# Fitting an antibody Fv to bacterial S-adenosylhomocysteine hydrolase

This site on a bacterial S-adenosylhomocysteine hydrolase poses a mixed chemical problem. Much of it is loop, with leucine, valine, alanine and proline lying among hydroxyl groups and positive charges. A binder has to cover the greasy parts without leaving polar groups buried and unpaired.

The binder is an antibody Fv with chains VH and VL, numbered sequentially along each chain rather than by an antibody scheme. Every structure and outcome here is computed, and nothing is measured at the bench.

Target sequence: MKNSKTLTTRVTERIARKRAKVLIREDFTDLGGYDQVGRILQALVRDGKLIKIGYGLYAKTRISTLNGSTVPAAPLPTLAKEALKRLGVSITPTRAEIDYQQGRSTQVPTGRLIGIQKRFNRKISFKEATINYELNTRQVPY

Starting Fv: VH: EVQLVESGGGLVQPGGSLRLSCAASGFTFDAYQTHWVRQAPGKGLEWVAVIDHVISKAAYADSVKGRFTISADTSKNTAYLQMNSLRAEDTAVYYCAREDTDSGPRLDYWGQGTLVTVSS VL: DIQMTQSPSSLSASVGDRVTITCRASQDISNYLAWYQQKPGKAPKLLIYSASTLQSGVPSRFSGSGSGTDFTLTISSLQPEDFATYYCQQSKNIPWTFGQGTKVEIK

In silico complex, binder last:
């Protein structure tokens, strides 16, 4: 039975109700056709209400208290980790992160290298920033 | 459960320095702005500083500008307040607090506070 | 900077009383106004944000109203645990500023 609200309204309301900062295409499969939902999500990106961080991967925006501008809801490494978890990809510490946390290195990791337990090749990026993966099949997931 | 725990307070001479820490847990630390708010004994609340981890920018109250620096190590889920050239009027309990902006900016979780006493 | 002025600075009330605290901003802040409760020796606790939205877990006897420059916190029936100091805070512009506080005391 179809809701009398438009598909755009239903998608927007779904986004507003979700507490997660990352949205995946699977979040909307019950609302409408894949292509229709995709066009709506792209329109929201053009309007500055979402950012696209990869194929079928979107993130919320917010207004920065400091400058009043629209910015991503979280830094790209944080959004990427949320996206990977939502897609069922276990994340692990990288070797550099372990060394830094344990005091064997003073070099602060950038976070743009994310440890994963299983091969995963979907590109995650925003503007000039790109996420790379370190495959660690024997590391304990976070 | 969202937690913020301040540490590093103590007694210091005028002109001295202290570094406060705010250890965060139970939430995605760098998705929220971190604030410092202080309260002098028997007085009201005074906003001190904010850091926005997404844009790596900070802002300060005029009373502390040039003397205090807010920073963070997001890999350790910890914010810091470096306080230099301390004065007697900086004596206060210092709180760190989390800003949530979803549906309206507010300080929804606060630490327990750490006391800084500046006295000769 | 936006000044926030609370009235009254203190009040005495009995359990069951309706208590009203007002907050005035020196310029228009739309609905960017929060209310906090603070008990002695404790951190402030958020009650209301966006002028009228009740924070999760806060009792419904607390309510907020207003927009622009004039705002009100109301406690419809004061309870023993409500004796505290209350602060309003604007979040429209940096620097964020608080009212001077209103102490609610047992009569």
């Amino acid at each position: 039975m179809k809701n009398s609200k438009t598909l755009t309204t239903r998608v927007t309301e779904r986004i507003a109700r979700k507490r997660a900062k990352v949205l995946i295409r699977e979040d909307f499969t019950d609302l409408g056709g894949y292509d229709q939902v995709g066009r709506i999500l792209q329109a929201l990106v053009r309007d500055g209400k979402l950012i696209k961080i990869g194929y079928g991967l979107y993130a919320k925006t917010r207004i920065s208290t400091l400058n009043g501008s629209t910015v991503p809801a979280a830094p790209l490494p944080t959004l990427a980790k949320e996206a990977l978890k939502r897609l069922g990809v276990s994340i692990t510490p990288t070797r550099a992160e372990i060394d830094y946390q344990q005091g064997r290195s003073t070099q602060v990791p950038t976070g743009r290298l994310i440890g994963i337990q299983k091969r995963f090749n979907r590109k995650i990026s925003f503007k000039e920033a790109t996420i790379n993966y370190e495959l660690n099949t024997r590391q304990v997931p976070y | 459960e969202v937690q913020l725990v301040e540490s590093g307070g103590g007694l210091v001479q005028p002109g001295g320095s202290l570094r406060l820490s705010c250890a965060a847990s139970g939430f995605t630390f760098d998705a929220y702005q971190t604030h410092w708010v202080r309260q002098a004994p028997g007085k009201g609340l005074e906003w001190v500083a904010v850091i926005d981890h997404v844009i790596s920018k900070a802002a300060y109250a005029d009373s502390v500008k040039g003397r205090f620096t807010i920073s963070a190590d997001t890999s350790k889920n910890t914010a810091y307040l470096q306080m230099n050239s301390l004065r007697a009027e900086d004596t206060a309990v210092y709180y760190c607090a989390r800003e949530d902006t979803d549906s309206g900016p507010r300080l929804d979780y606060w630490g327990q506070g750490t006391l800084v006493t500046v006295s000769s | 900077d936006i000044q926030m002025t609370q009235s009254p600075s203190s009040l005495s009330a009995s359990v069951g009383d309706r208590v009203t605290i007002t907050c005035r901003a020196s310029q228009d802040i739309s609905n960017y106004l929060a209310w906090y409760q603070q008990k002695p020796g404790k951190a402030p606790k958020l009650l209301i944000y966006s002028a009228s939205t009740l924070q999760s877990g806060v009792p419904s006897r607390f309510s907020g109203s207003g927009s622009g420059t004039d705002f009100t916190l109301t406690i419809s029936s004061l309870q023993p645990e409500d004796f505290a100091t209350y602060y309003c805070q604007q979040s429209k512009n940096i620097p964020w500023t608080f009212g001077q506080g209103t102490k609610v005391e047992i009569k």

Each design adds a few swaps to the best sequence so far, called the reference. The starting Fv is the first reference.

## 1. VH Q33D+D100N

VH Gln33, in CDR-H1, rests against target Arg62, while VH Asp100, in CDR-H3, has no lasting contact. The thing to know about Q33D+D100N is that it strengthens the predicted interaction with the target.

VH Asp33 now forms a salt bridge with Arg62, and VH Asn100 stays out of contact. Giving the arginine a complementary charge is the likely benefit, though neither swap is tested alone. Both carry forward into the new reference.

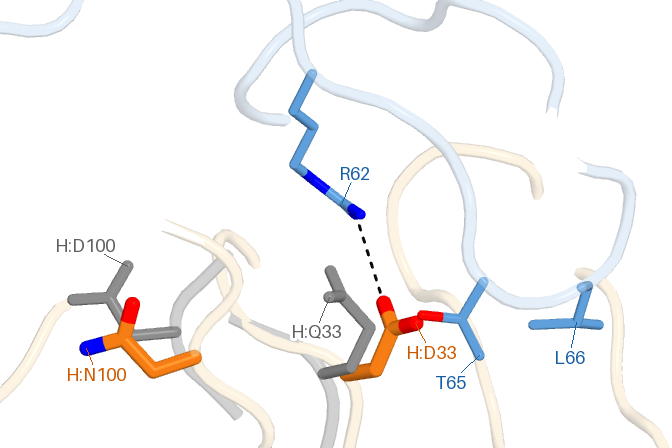
VH Q33D+D100N with target Arg62, Thr65 and Leu66, showing old side chains in gray, new ones in orange and target residues in blue. Each close-up shows one of several predicted models, with close polar atoms joined by dashes; the text counts only contacts that most of the models share.

## 2. VH E99L+D102E+P105I

In CDR-H3, VH Glu99 lies against target Thr65 and hydrogen-bonds to it, whereas VH Asp102 and Pro105 have no steady partner. Once E99L+D102E+P105I is made, the modelled interaction is badly undermined.

VH Leu99 and Ile105 both meet Thr65, but the hydrogen bond is gone, and VH Glu102 only grazes target Lys21. Packing also lapses between VH Ala31 and Lys21, and between VL Ile94 and Thr65. Nonpolar contact may be a poor substitute for a partner to the threonine hydroxyl. The reference stands.

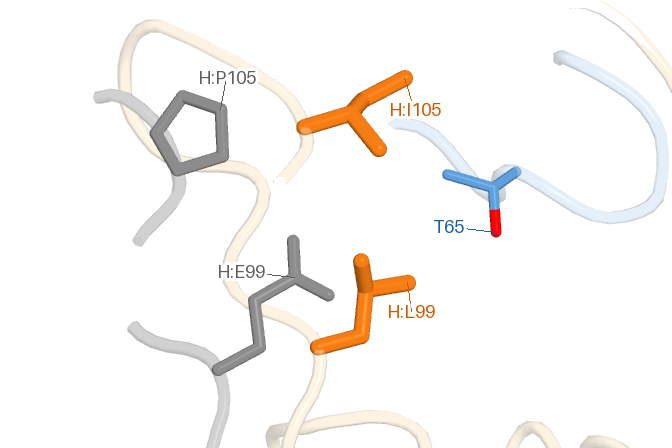
VH E99L and P105I with target Thr65.

## 3. VH D30G+Y32A+A59Q

VH Asp30, in CDR-H1, sits against target Pro75 and Thr78 and hydrogen-bonds to the latter. VH Tyr32 brushes target Lys21, and VH Ala59, in CDR-H2, brushes target Leu66. According to the prediction, D30G+Y32A+A59Q makes the binder far worse at holding the target.

No reliable placement emerges, so new contacts cannot be read. Glycine cannot supply the side-chain hydrogen bond, and losing the tyrosine ring may also loosen CDR-H1. None of these swaps is kept.

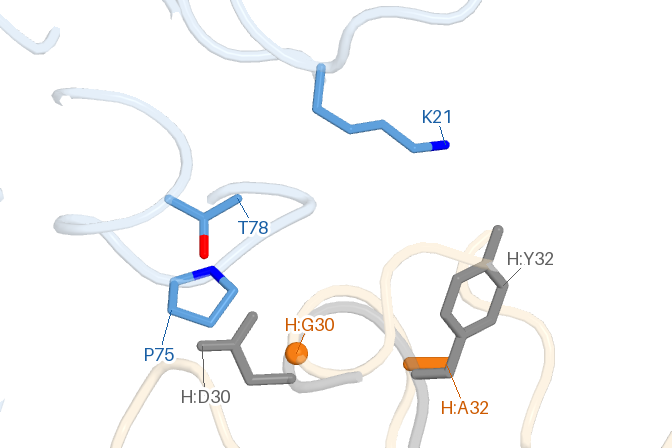
VH D30G and Y32A with target Lys21, Pro75 and Thr78.

## 4. VH Y32F+D52P+K57R

VH Asp52, in CDR-H2, has a salt bridge to target Arg62, a hydrogen bond to target Ser64 and contact with target Leu66. VH Tyr32 and Lys57 only skim target Lys21 and Leu66, respectively. The way I see it, Y32F+D52P+K57R is a large loss for predicted binding.

The Fv cannot be placed with confidence, and the reference stays. I suspect D52P most, because it removes a well-connected carboxylate and constrains the backbone, while the other swaps are conservative.

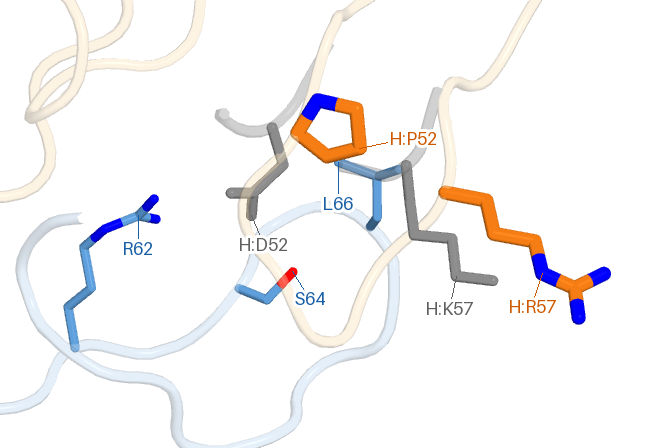
VH D52P and K57R, laid onto the earlier design's pose, with target Arg62, Ser64 and Leu66.

## 5. VH H53Y+S56K+S103G

VH His53, in CDR-H2, just reaches target Pro75. VH Ser56 in the same loop and Ser103 in CDR-H3 make no stable contact. Under the H53Y+S56K+S103G variant, interaction with the target is expected to be favoured.

VH Tyr53 still only grazes Pro75, and VH Gly103 has no steady partner. VH Lys56 comes near the like charge of target Arg112, and VH Glu99 loses its packing against target Thr65 while keeping the hydrogen bond. These contacts do not explain the gain, though altered loop shape might. All three swaps join the reference.

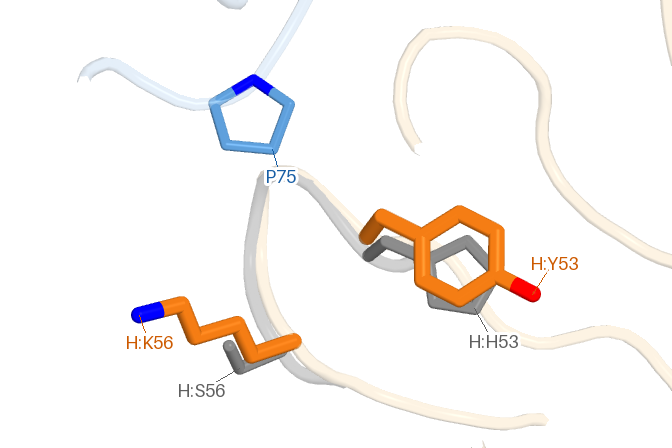
VH H53Y and S56K with target Pro75.

## 6. VH Y53T+I55V

In CDR-H2, VH Tyr53 lightly touches target Pro75, and VH Ile55 leans on target Leu66. Y53T+I55V goes down as strongly unfavorable for computed binding.

The complex is too uncertain to inspect. Valine is one carbon smaller than isoleucine and may cover Leu66 less well, while a β-branched threonine could disturb the loop. Neither swap carries forward.

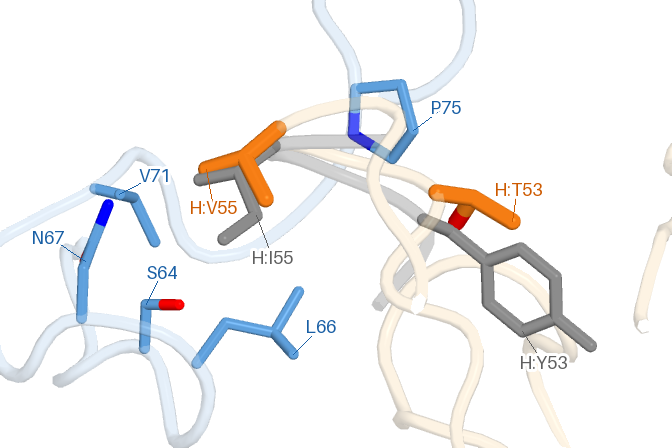
VH Y53T+I55V with target Ser64, Leu66, Asn67, Val71 and Pro75.

## 7. VH D30P+A59W

VH Asp30 contacts target Pro75 and hydrogen-bonds to target Thr78, and VH Ala59 sits at the edge of target Leu66. The thing to know about D30P+A59W is that it sharply weakens the predicted interaction.

There is no trustworthy pose. Proline cannot replace the aspartate's hydrogen bond, and tryptophan may be too bulky beside Leu66, so either could be responsible. The reference is unchanged.

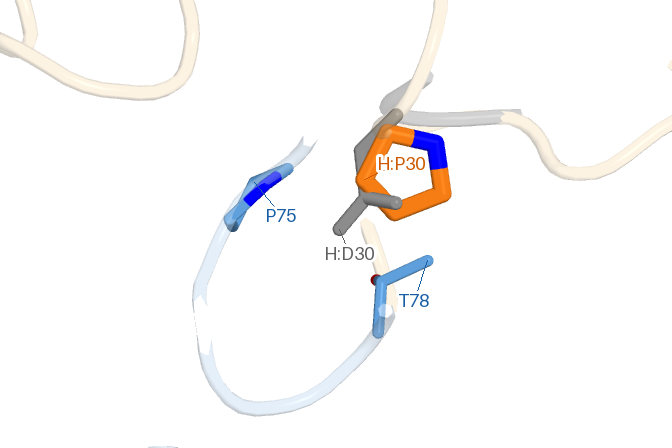
VH D30P, laid onto the earlier design's pose, with target Pro75 and Thr78.

## 8. VH D30V+T101I

VH Asp30 again starts against target Pro75 and Thr78, while VH Thr101, in CDR-H3, grazes target Arg62. Once D30V+T101I is made, the computed interaction is severely undermined, and the pair is dropped.

The Fv finds no convincing position. Glycine, proline and valine at VH position 30 all lack a side-chain acceptor for Thr78, and all accompany large losses. That suggests the hydrogen bond matters, although each comes with other swaps.

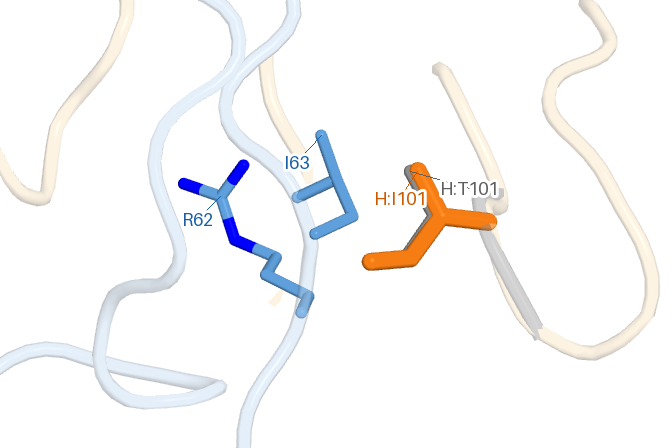
VH T101I, laid onto the earlier design's pose, with target Arg62 and Ile63.

## 9. VH A31S+Y53P+I55V

VH Ala31, in CDR-H1, skims target Lys21, Ala73 and Ala74. VH Tyr53 brushes target Pro75, and VH Ile55 rests on target Leu66. According to the prediction, A31S+Y53P+I55V makes the binder much worse at holding the target.

No dependable structure results. As in design 6, VH Tyr53 and Ile55 are replaced together, which hints at a disturbed CDR-H2 without clearing A31S. The reference holds.

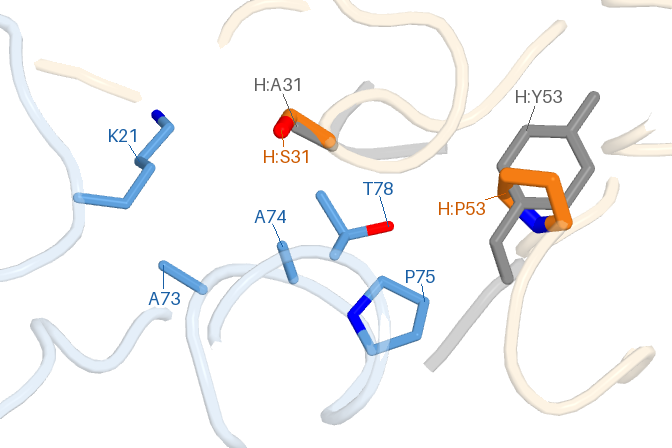
VH A31S and Y53P, laid onto the earlier design's pose, with target Lys21, Ala73, Ala74, Pro75 and Thr78.

## 10. VH A58S+P105I

VH Ala58, in CDR-H2, has marginal contact with target Leu66, and VH Pro105 has none that persists. The way I see it, A58S+P105I is a non-event for predicted binding.

VH Ser58 remains at the fringe of Leu66 and VH Ile105 finds no steady partner, which probably explains the tolerance. Since P105I is tolerated here, suspicion in design 2 shifts toward its companions, particularly E99L. The reference stays as it is.

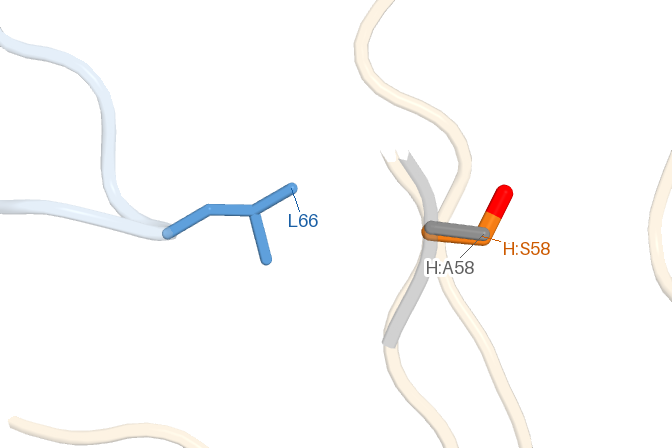
VH A58S with target Leu66.

## 11. VH D33Y+D52E + VL I94R

VH Asp33 and Asp52 both form salt bridges with target Arg62, and Asp52 also engages target Ser64 and Leu66. VL Ile94, in CDR-L3, lies against target Thr65. Under the D33Y+D52E+I94R variant, interaction is expected to be heavily disfavoured.

With no credible pose, only chemistry offers reasons. Tyrosine removes one charge facing Arg62, glutamate may displace the other, and arginine adds a positive charge near an already basic site. All three are set aside.

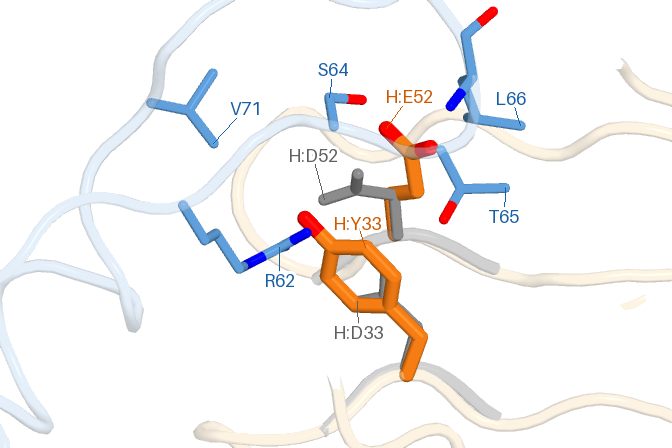
VH D33Y and D52E, laid onto the earlier design's pose, with target Arg62, Ser64, Thr65, Leu66 and Val71.

## 12. VH Y32S+V54L

VH Val54, in CDR-H2, nestles among target Val71, Pro72, Ala74 and Pro75, while VH Tyr32 just reaches target Lys21. The predicted effect of Y32S+V54L on binding is entered as very unfavorable, so the reference remains.

The binding geometry is unresolved. Leucine may overfill a patch that suits valine. Alternatively, Tyr32 may support its own loop: every design replacing it fares badly, though each also changes a direct contact.

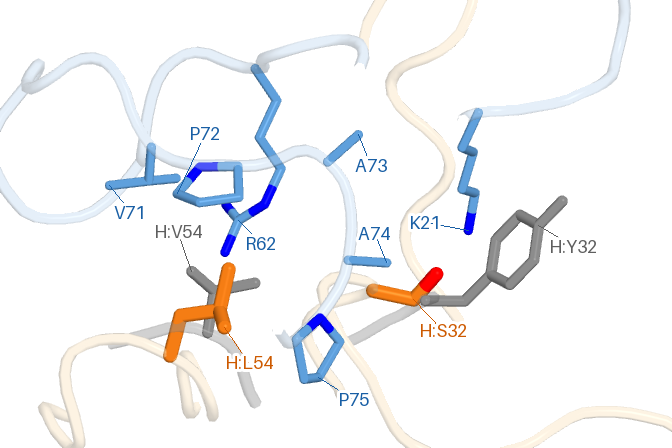
VH Y32S+V54L with target residues including Lys21, Val71, Pro72, Ala74 and Pro75.

## 13. VH D33E+I55V+T101A

VH Asp33 pairs with target Arg62, VH Thr101 grazes that arginine, and VH Ile55 covers target Leu66. The thing to know about D33E+I55V+T101A is that it weakens the modelled interaction.

VH Glu33 keeps the salt bridge, lies along Arg62 and adds a hydrogen bond to target Thr65, while VH Ala101 falls out of contact. VH Val55 only skims target Ser64 and Val71, and neither it nor VH Val50 now presses on Leu66. The lost hydrophobic cover probably outweighs the added polar contact. Nothing carries forward.

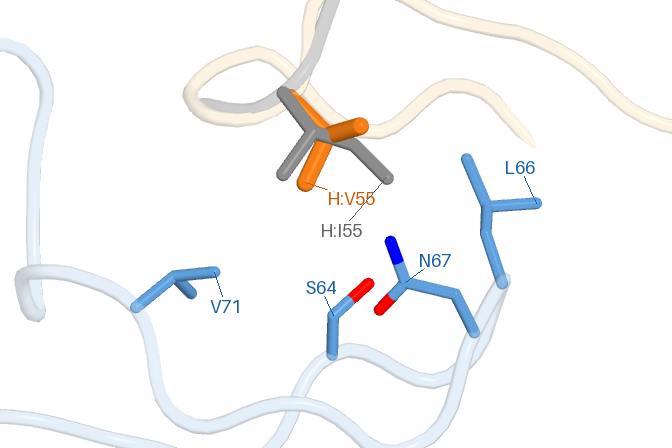
VH I55V with target Ser64, Leu66, Asn67 and Val71.

## 14. VH T28N + VL I94Q

VH Thr28, in CDR-H1, lightly touches target Thr78, and VL Ile94 rests on target Thr65. Once T28N+I94Q is made, the predicted interaction is undermined.

VH Asn28 keeps the faint contact, but VL Gln94 merely brushes target Thr65 and Leu66. VH Glu99 and Pro105 gain packing against Thr65, while VH Asp73 loses its packing against target Tyr100. Losing the nonpolar VL contact is a plausible cause, though it is not isolated. The pair is not kept.

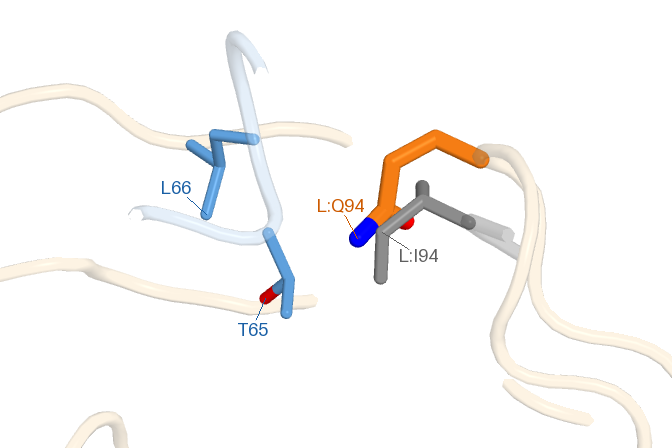
VL I94Q with target Thr65 and Leu66.

## The final design

The best overall is design 5, which carries VH Q33D+H53Y+S56K+D100N+S103G and an unchanged VL. It is predicted to bind better than the starting Fv, with a confidently modelled interface.

Final Fv: VH: EVQLVESGGGLVQPGGSLRLSCAASGFTFDAYDTHWVRQAPGKGLEWVAVIDYVIKKAAYADSVKGRFTISADTSKNTAYLQMNSLRAEDTAVYYCARENTDGGPRLDYWGQGTLVTVSS VL: DIQMTQSPSSLSASVGDRVTITCRASQDISNYLAWYQQKPGKAPKLLIYSASTLQSGVPSRFSGSGSGTDFTLTISSLQPEDFATYYCQQSKNIPWTFGQGTKVEIK

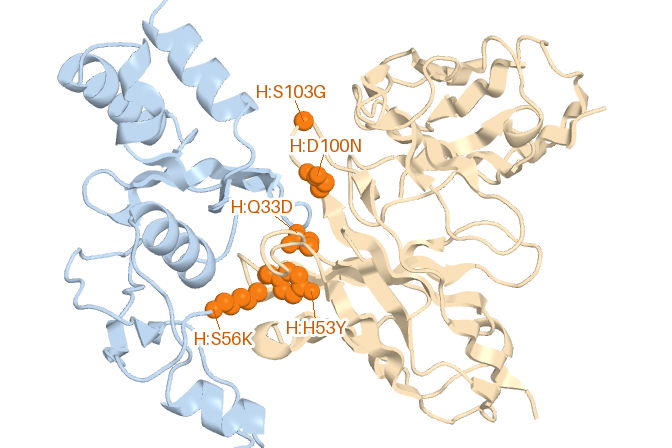
The whole final complex, with the target in pale blue, the binder in pale orange and side chains that differ from the start as orange spheres.

## What this target wants

The predictions favor short acidic side chains at VH positions 33 and 52, both facing target Arg62, with Asp52 also serving target Ser64. They favor hydrogen-bond acceptors for the target's threonines as well: VH Asp30 for Thr78 and VH Glu99 for Thr65.

The nonpolar surface appears to need a close fit. VH Val50 and Ile55 cover target Leu66, VH Val54 meets target Val71, Pro72, Ala74 and Pro75, and VL Ile94 and Trp96 lie against target Thr65. VH framework residues Asp73 and Lys76 extend the interface to target Tyr100.

Because swaps always come in groups, each preference is an inference. On that footing, the predictions argue against removing the interface carboxylates, putting proline at VH position 30, 52 or 53, replacing VH Tyr32, resizing VH Val54 or Ile55, or making VL Ile94 polar. They favor acids for Arg62 and the hydroxyls, beside snug hydrophobic side chains for the target's loop.